User: The target is a NUDIX hydrolase from Burkholderiaceae: MKERATVLCQRGDRILLVARPRARWVLPGGKPRRGETLRDAARRELTEETGIVCRAVRPLFQFAGGNKQHHVFVADIEASAIARPAQEIARCAWFDRQAIASIDCSRPTPFIVRRALKVLDDERYVMAYMEAMLLQAAA

The starting binder is a nanobody: QVQLVESGGGLVQPRGSLRLSCAASGFTSKILMMSWYRQAPGKEREMVSTIMTGSGRINYSDSVKGRFTISRDNAKNTVYLHMNSLKPEDTAVYYCNAYTRSDNPWGQGTQVTVSS

The predicted pose of the binder on its target:
């Protein structure tokens, strides 16, 4: 099974997708180069495909789809980040999370996005709860 | 009925190792995070380590970084705390904790004693 670094970028409630000419929408990403970690591949592919230089990436989960093992990362990007298609990419766009189901995406893409957003929503919930508990203890 | 059962505590010499286990059962809401806390005699309960169940994101308190490792067996709904390079200061009752959207139950605790 081929390894792929797959990158989720959020700006507000929108998700970045990319497409090659005449191709379905996918998350940014690609296979690692020889000797490259999947984390470094995630950062490199995001920049090569979209021009975005993220502050960091961190792993979320792995997803088996088609003939690929997706190593899914979330990228920490500036709120002002601008995506511009580069190299093999013809289009970049930011989609509302609700629109993903109606977008002509590659087969695994909607499942990866749905799972990533659920994981991130759950993390935000727990972190907000813990922060509130710490503030109450300090008061 | 929700249950968290800790095991693996005991008496150990300084610089020794232990592995604690916490088995979760009876949860109807998804567990979002599992945690280890500890309470030494005369002290407040303090966080030791946390693991997010979705991403596997891990945090450690500064006092245990580099010595303790948290891990989770997804198939068994069990979290572990691998404790290495133990010090007398690690002597405490260790508690497992789970966070869901509906509640935040605790286990009954397991005693760890590091002889001085």
């Amino acid at each position: 099974m081929k390894e792929r670094a797959t990158v989720l970028c959020q700006r507000g409630d929108r998700i970045l997708l990319v497409a090659r000419p005449r191709a379905r929408w996918v998350l940014p990403g690609g296979k690692p180069r020889r000797g490259e970690t999947l984390r470094d591949a995630a950062r490199r592919e995001l920049t090569e495909e979209t021009g975005i230089v993220c502050r960091a990436v961190r792993p979320l989960f792995q997803f088996a789809g088609g003939n690929k093992q997706h190593h899914v990362f979330v990228a920490d990007i500036e709120a002002s980040a601008i995506a511009r298609p580069a190299q093999e990419i013809a289009r970049c766009a930011w989609f509302d999370r609700q629109a993903i189901a109606s977008i002509d995406c590659s087969r695994p893409t909607p499942f990866i996005v749905r799972r990533a957003l659920k994981v991130l929503d759950d993390e935000r919930y727990v972190m907000a709860y813990m922060e509130a508990m710490l503030l109450q203890a300090a008061a | 009925q929700v249950q968290l059962v800790e095991s693996g505590g005991g008496l150990v010499q300084p610089r020794g190792s232990l592995r604690l286990s916490c088995a979760a059962s009876g949860f109807t809401s998804k567990i979002l995070m599992m945690s280890w806390y500890r309470q030494a005699p005369g002290k407040e309960r303090e966080m030791v380590s946390t693991i997010m169940t979705g991403s596997g994101r891990i945090n450690y308190s500064d006092s245990v970084k580099g010595r303790f490792t948290i891990s989770r067996d997804n198939a068994k709904n069990t979290v572990y705390l691998h404790m290495n390079s133990l010090k007398p200061e690690d002597t405490a009752v260790y508690y497992c904790n789970a966070y869901t959207r509906s509640d935040n139950p605790w286990g009954q605790g397991t005693q760890v004693t590091v002889s001085s």

Where do they meet?

Advisor: The site is a helical stretch of the target from Lys118 to Met130, together with strand residues Arg58 to Phe61. All structures and binding outcomes here are computed predictions, not measurements. Numbering runs sequentially along each chain, without an antibody scheme.

The binder starts with contacts from all three loops: Lys30, Leu32 and Met33 in CDR1, Met52, Ser55 and Arg57 in CDR2, and Tyr99 and Arg101 in CDR3. Each trial makes one substitution in the best binder so far, called the reference.

User: Does binding rise after changing threonine 100 to isoleucine?

Advisor: No, predicted binding falls, so the reference stands. Thr100 in CDR3 only grazes the target's Tyr125, and the variant has no reliable placement on the target. So faint a contact does not explain the loss, though the threonine hydroxyl may help shape the loop.

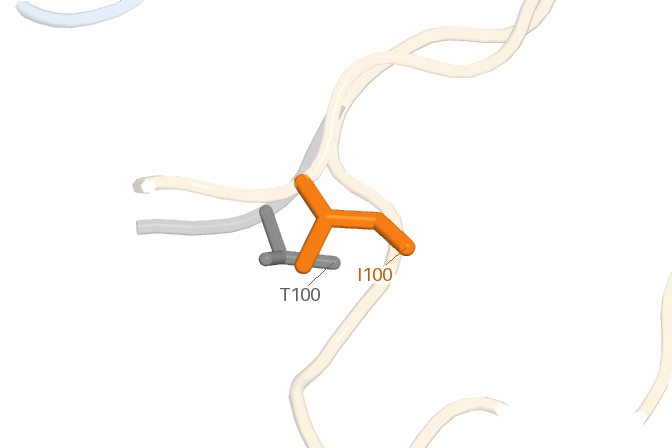
Threonine 100 to isoleucine, with the old side chain gray and the new one orange; target residues, blue in close-ups, are too distant to appear here. Each close-up shows one of several predicted models, with close polar atoms joined by dashes; the text goes by what most predictions agree on, which may be fewer bonds.

User: Would you expect serine 55 to asparagine to help the binder engage?

Advisor: No, it is predicted to hinder engagement severely. Ser55 in CDR2 rests against the target's Leu60 and hydrogen bonds to its Glu123. With asparagine, no dependable complex emerges. A longer side chain may not fit where strand and helix meet, and serine stays.

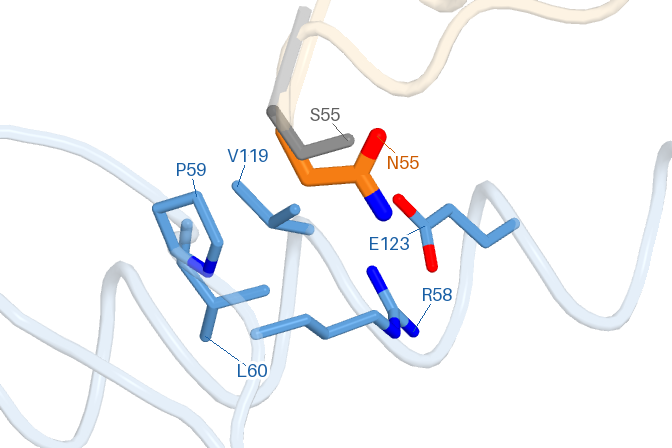
Serine 55 to asparagine, overlaid on the earlier design's pose, with target residues Arg58, Pro59, Leu60, Val119 and Glu123.

User: What happens to binding on changing arginine 101 to lysine?

Advisor: Predicted binding decreases, so arginine stays. Arg101 in CDR3 forms a salt bridge with the target's Asp122 and meets its Tyr125 through packing and a backbone hydrogen bond. Lysine keeps the charge, yet the binder's position becomes uncertain. This suggests that arginine's flat, branched tip matters beyond its charge.

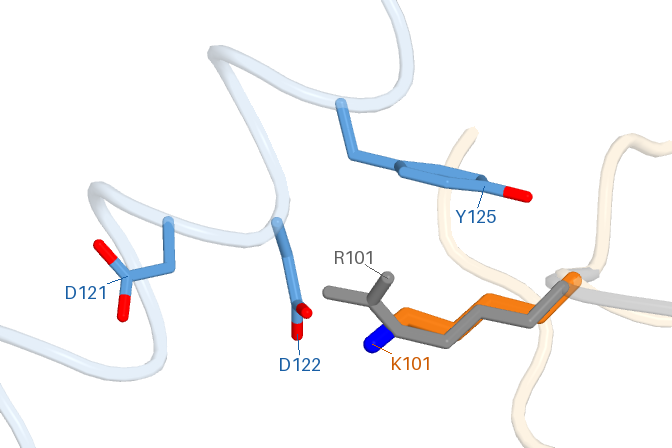
Arginine 101 to lysine, with target residues Asp121, Asp122 and Tyr125.

User: Is leucine 32 to asparagine deleterious to binding?

Advisor: Yes, strongly so in the prediction. Leu32 in CDR1 lies against the target's Asp122 and Val126, while the variant cannot be placed with confidence. Asparagine is similar in size but polar, so it probably covers the valine's nonpolar surface poorly. Leucine is retained.

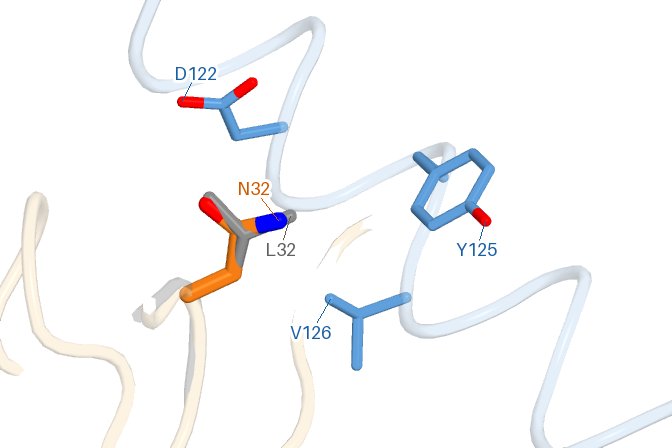
Leucine 32 to asparagine, overlaid on the earlier design's pose, with target residues Asp122, Tyr125 and Val126.

User: Up, down, or flat: binding after asparagine 104 to tyrosine?

Advisor: Far down, as modelled, and the substitution is dropped. Asn104 in CDR3 just brushes the target's Tyr129, and the variant gives no trustworthy arrangement. The bulky ring might disturb the loop, but the contacts leave the cause open.

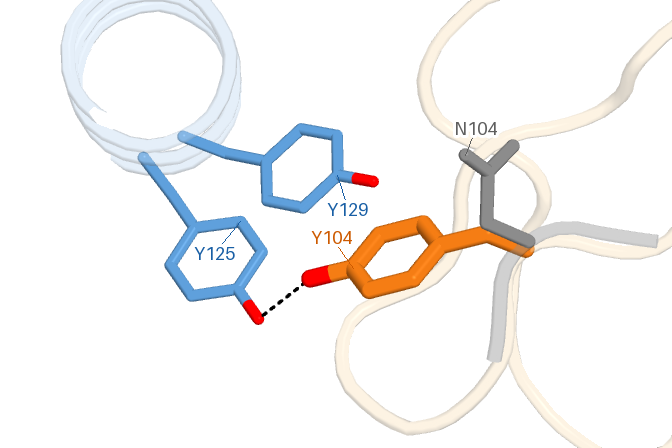
Asparagine 104 to tyrosine, with target residues Tyr125 and Tyr129.

User: How does lysine 30 to arginine stack up against the reference?

Advisor: Roughly level in predicted binding, so lysine stays. At this CDR1 position, both residues form a salt bridge with the target's Asp122. Arginine also leans on the target's Lys118, where repulsion between positive charges may cancel the benefit of extra contact.

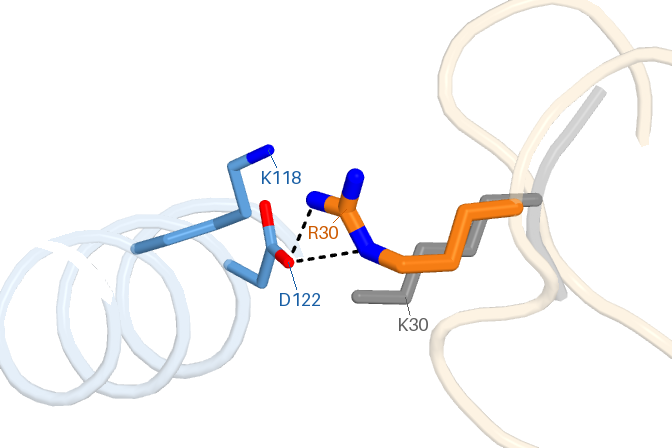
Lysine 30 to arginine, with target residues Lys118 and Asp122.

User: Does binding rise after changing lysine 30 to asparagine?

Advisor: No, predicted binding falls sharply, and the reference is unchanged. Asparagine cannot make the salt bridge to the target's Asp122, and the variant lacks a convincing pose. This particular reference may depend on that bridge, or asparagine itself may suit the loop poorly.

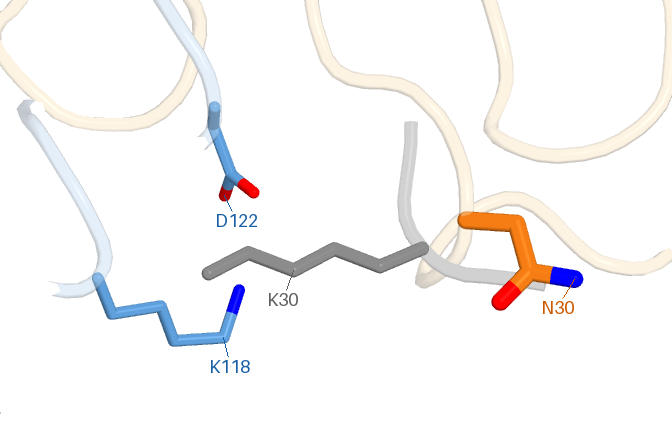
Lysine 30 to asparagine, with target residues Lys118 and Asp122.

User: Would you expect tyrosine 99 to phenylalanine to help?

Advisor: Yes, it is predicted to help, and this variant becomes the reference. Tyr99 in CDR3 contacts the target's Tyr129 and Met130, whereas Phe99 sits against its Tyr125, Val126 and Tyr129. Removing the hydroxyl plausibly lets the ring settle into this largely nonpolar patch. The gain comes even though binder Met52 loses contact with target Met127.

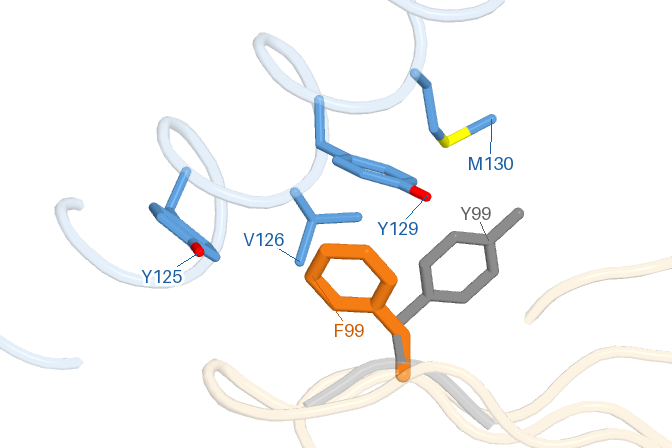
Tyrosine 99 to phenylalanine, with target residues Tyr125, Val126, Tyr129 and Met130.

User: What happens on changing methionine 52 to phenylalanine?

Advisor: Predicted binding increases, so the reference now carries both Phe52 and Phe99. Met52 in CDR2 touches the target's Glu123 and Val126. Phenylalanine keeps both contacts and also reaches target Met127, so a broad, rigid ring seems to cover this part of the helix better. Elsewhere, binder Met33 parts from target Met130, and binder Arg101 loses its backbone hydrogen bond to target Tyr125.

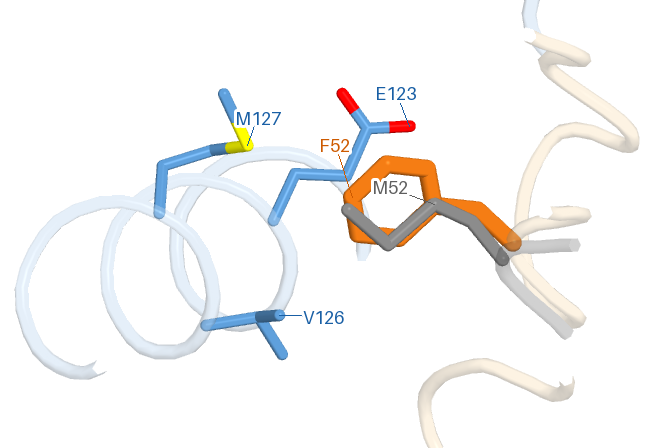
Methionine 52 to phenylalanine, with target residues Glu123, Val126 and Met127.

User: Is phenylalanine 99 to leucine deleterious?

Advisor: No, it is predicted to be about neutral, and Phe99 stays. Leucine holds on to the target's Val126 and Tyr129 but gives up its Tyr125. Neighbors may compensate: binder Leu32 now meets that tyrosine, binder Arg101 regains its backbone hydrogen bond to it, and binder Met33 returns to target Met130. Position 99 appears to favor nonpolar character without requiring a ring.

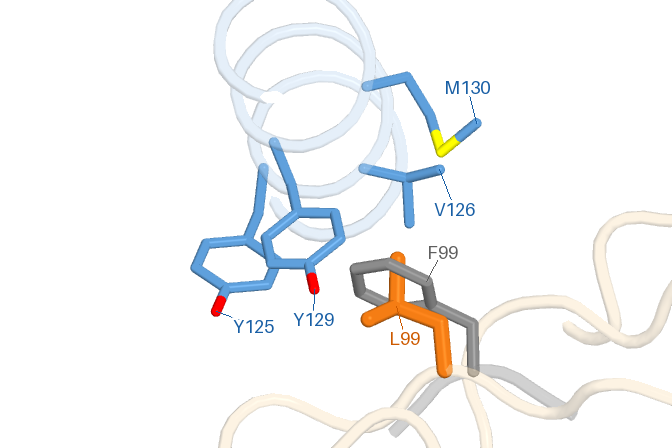
Phenylalanine 99 to leucine, with target residues Tyr125, Val126, Tyr129 and Met130.

User: Up, down, or flat after serine 55 to arginine?

Advisor: Steeply down in the prediction, so serine remains. Ser55 still touches the target's Leu60 and hydrogen bonds to its Glu123, while the variant has no well-defined binding position. Arginine could in principle pair with that glutamate, but it is probably too large for the space.

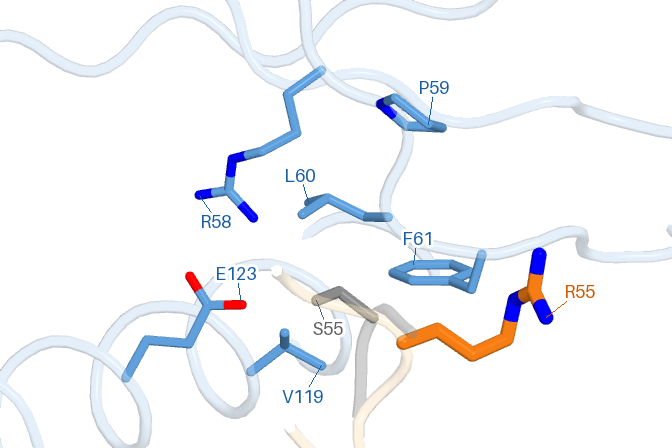
Serine 55 to arginine, with target residues including Arg58, Leu60, Phe61, Val119 and Glu123.

User: How does arginine 101 to histidine compare with the reference?

Advisor: Behind it in predicted binding, so Arg101 is kept. Arginine, although near the target's positive Lys118, makes a salt bridge with its Asp122 and lies against its Tyr125. Histidine offers only a hydrogen bond to that aspartate. Being shorter and mostly uncharged, it seems unable to do both jobs, and renewed contact between binder Met33 and target Met130 does not make up the difference.

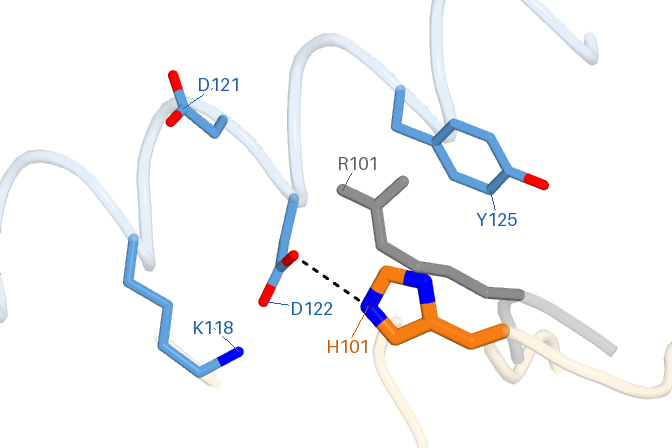
Arginine 101 to histidine, with target residues Lys118, Asp121, Asp122 and Tyr125.

User: Does binding rise after changing serine 55 to tyrosine?

Advisor: No, predicted binding falls a long way, and the reference holds. Serine's fit against the target's Leu60 and Glu123 gives way to an uncertain complex. Tyrosine has a hydroxyl too, but much farther from the backbone. With amide, charged and aromatic replacements all faring badly, size is the likeliest shared problem.

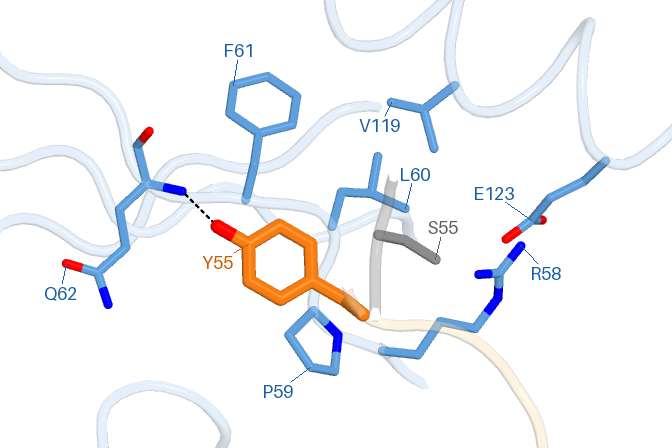
Serine 55 to tyrosine, with target residues including Arg58, Leu60, Gln62, Val119 and Glu123.

User: Would you expect lysine 30 to proline to help engagement?

Advisor: No, modelled engagement seems unaffected, and lysine stays. In the current reference, Lys30 only skims the target's Asp122, and proline makes no lasting target contact. Positive charge is apparently dispensable here. The loss with asparagine arises in the starting design, where the salt bridge is present, so the value of this position may depend on the rest of the interface.

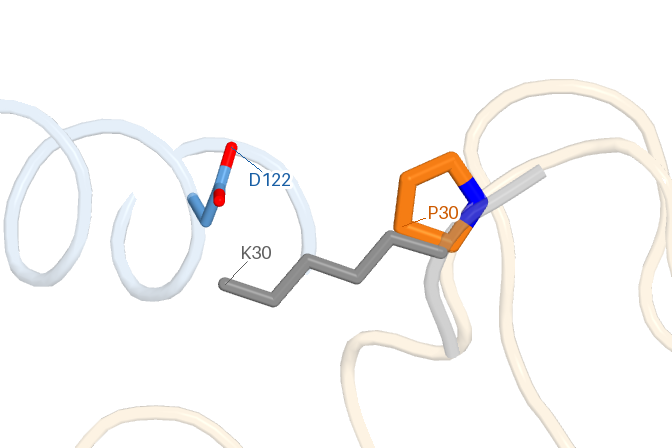
Lysine 30 to proline, with target residue Asp122.

User: What happens on changing arginine 57 to serine?

Advisor: Predicted binding stays about level, so the reference keeps arginine. Arg57 in CDR2 forms a salt bridge with the target's Glu123 but also lies against its like-charged Arg58. Serine retains only a glancing contact with that arginine, while binder Met33 regains target Met130. Losing an attraction and a repulsion together may leave little net change.

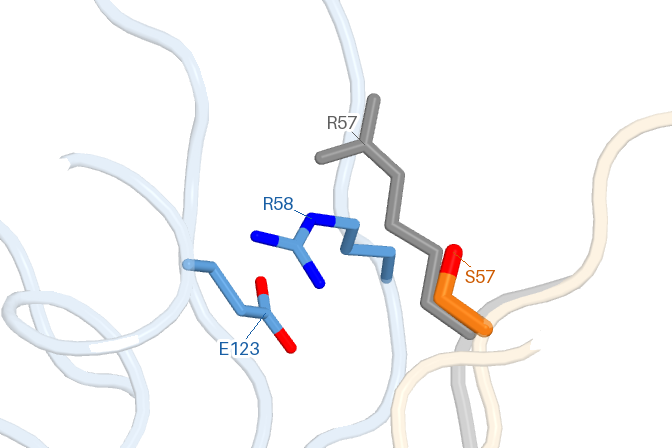
Arginine 57 to serine, with target residues Arg58 and Glu123.

User: Which design is best overall?

Advisor: The one combining tyrosine 99 to phenylalanine with methionine 52 to phenylalanine. Its predicted binding is far better than the starting design's, and its interface is modelled with confidence.

Its sequence is: QVQLVESGGGLVQPRGSLRLSCAASGFTSKILMMSWYRQAPGKEREMVSTIFTGSGRINYSDSVKGRFTISRDNAKNTVYLHMNSLKPEDTAVYYCNAFTRSDNPWGQGTQVTVSS

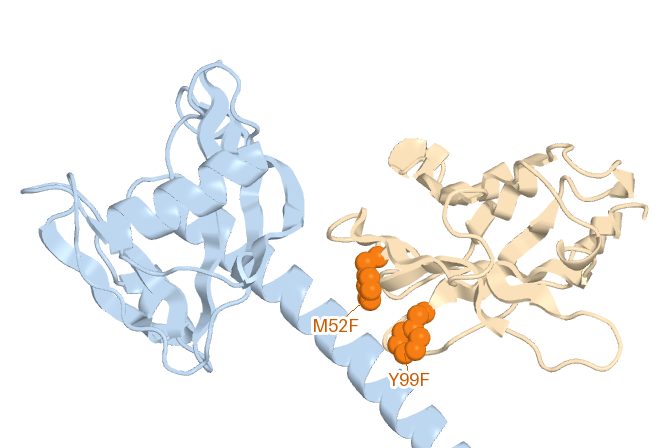
The final complex, with the target pale blue, the binder pale orange and the changed side chains, Phe52 and Phe99, as orange spheres.

User: What does this target want from a binder?

Advisor: The predictions favor nonpolar cover around the target's Val126, supplied by binder Leu32, Met33, Phe52 and Phe99. Phenylalanine is preferred to methionine at 52, and phenylalanine or leucine serves at 99. Met33 is untested. Beside that patch, they favor a small serine at binder position 55, hydrogen bonded to target Glu123, and arginine at 101, engaging target Asp122 and Tyr125.

Binder positions 30 and 57 look more forgiving in the final design, although asparagine at 30 is costly in the starting one. The predictions argue against larger side chains at 55, polar asparagine at 32, and lysine or histidine at 101. They also disfavor isoleucine at 100 and tyrosine at 104, so a loop residue with little target contact is not necessarily free to change.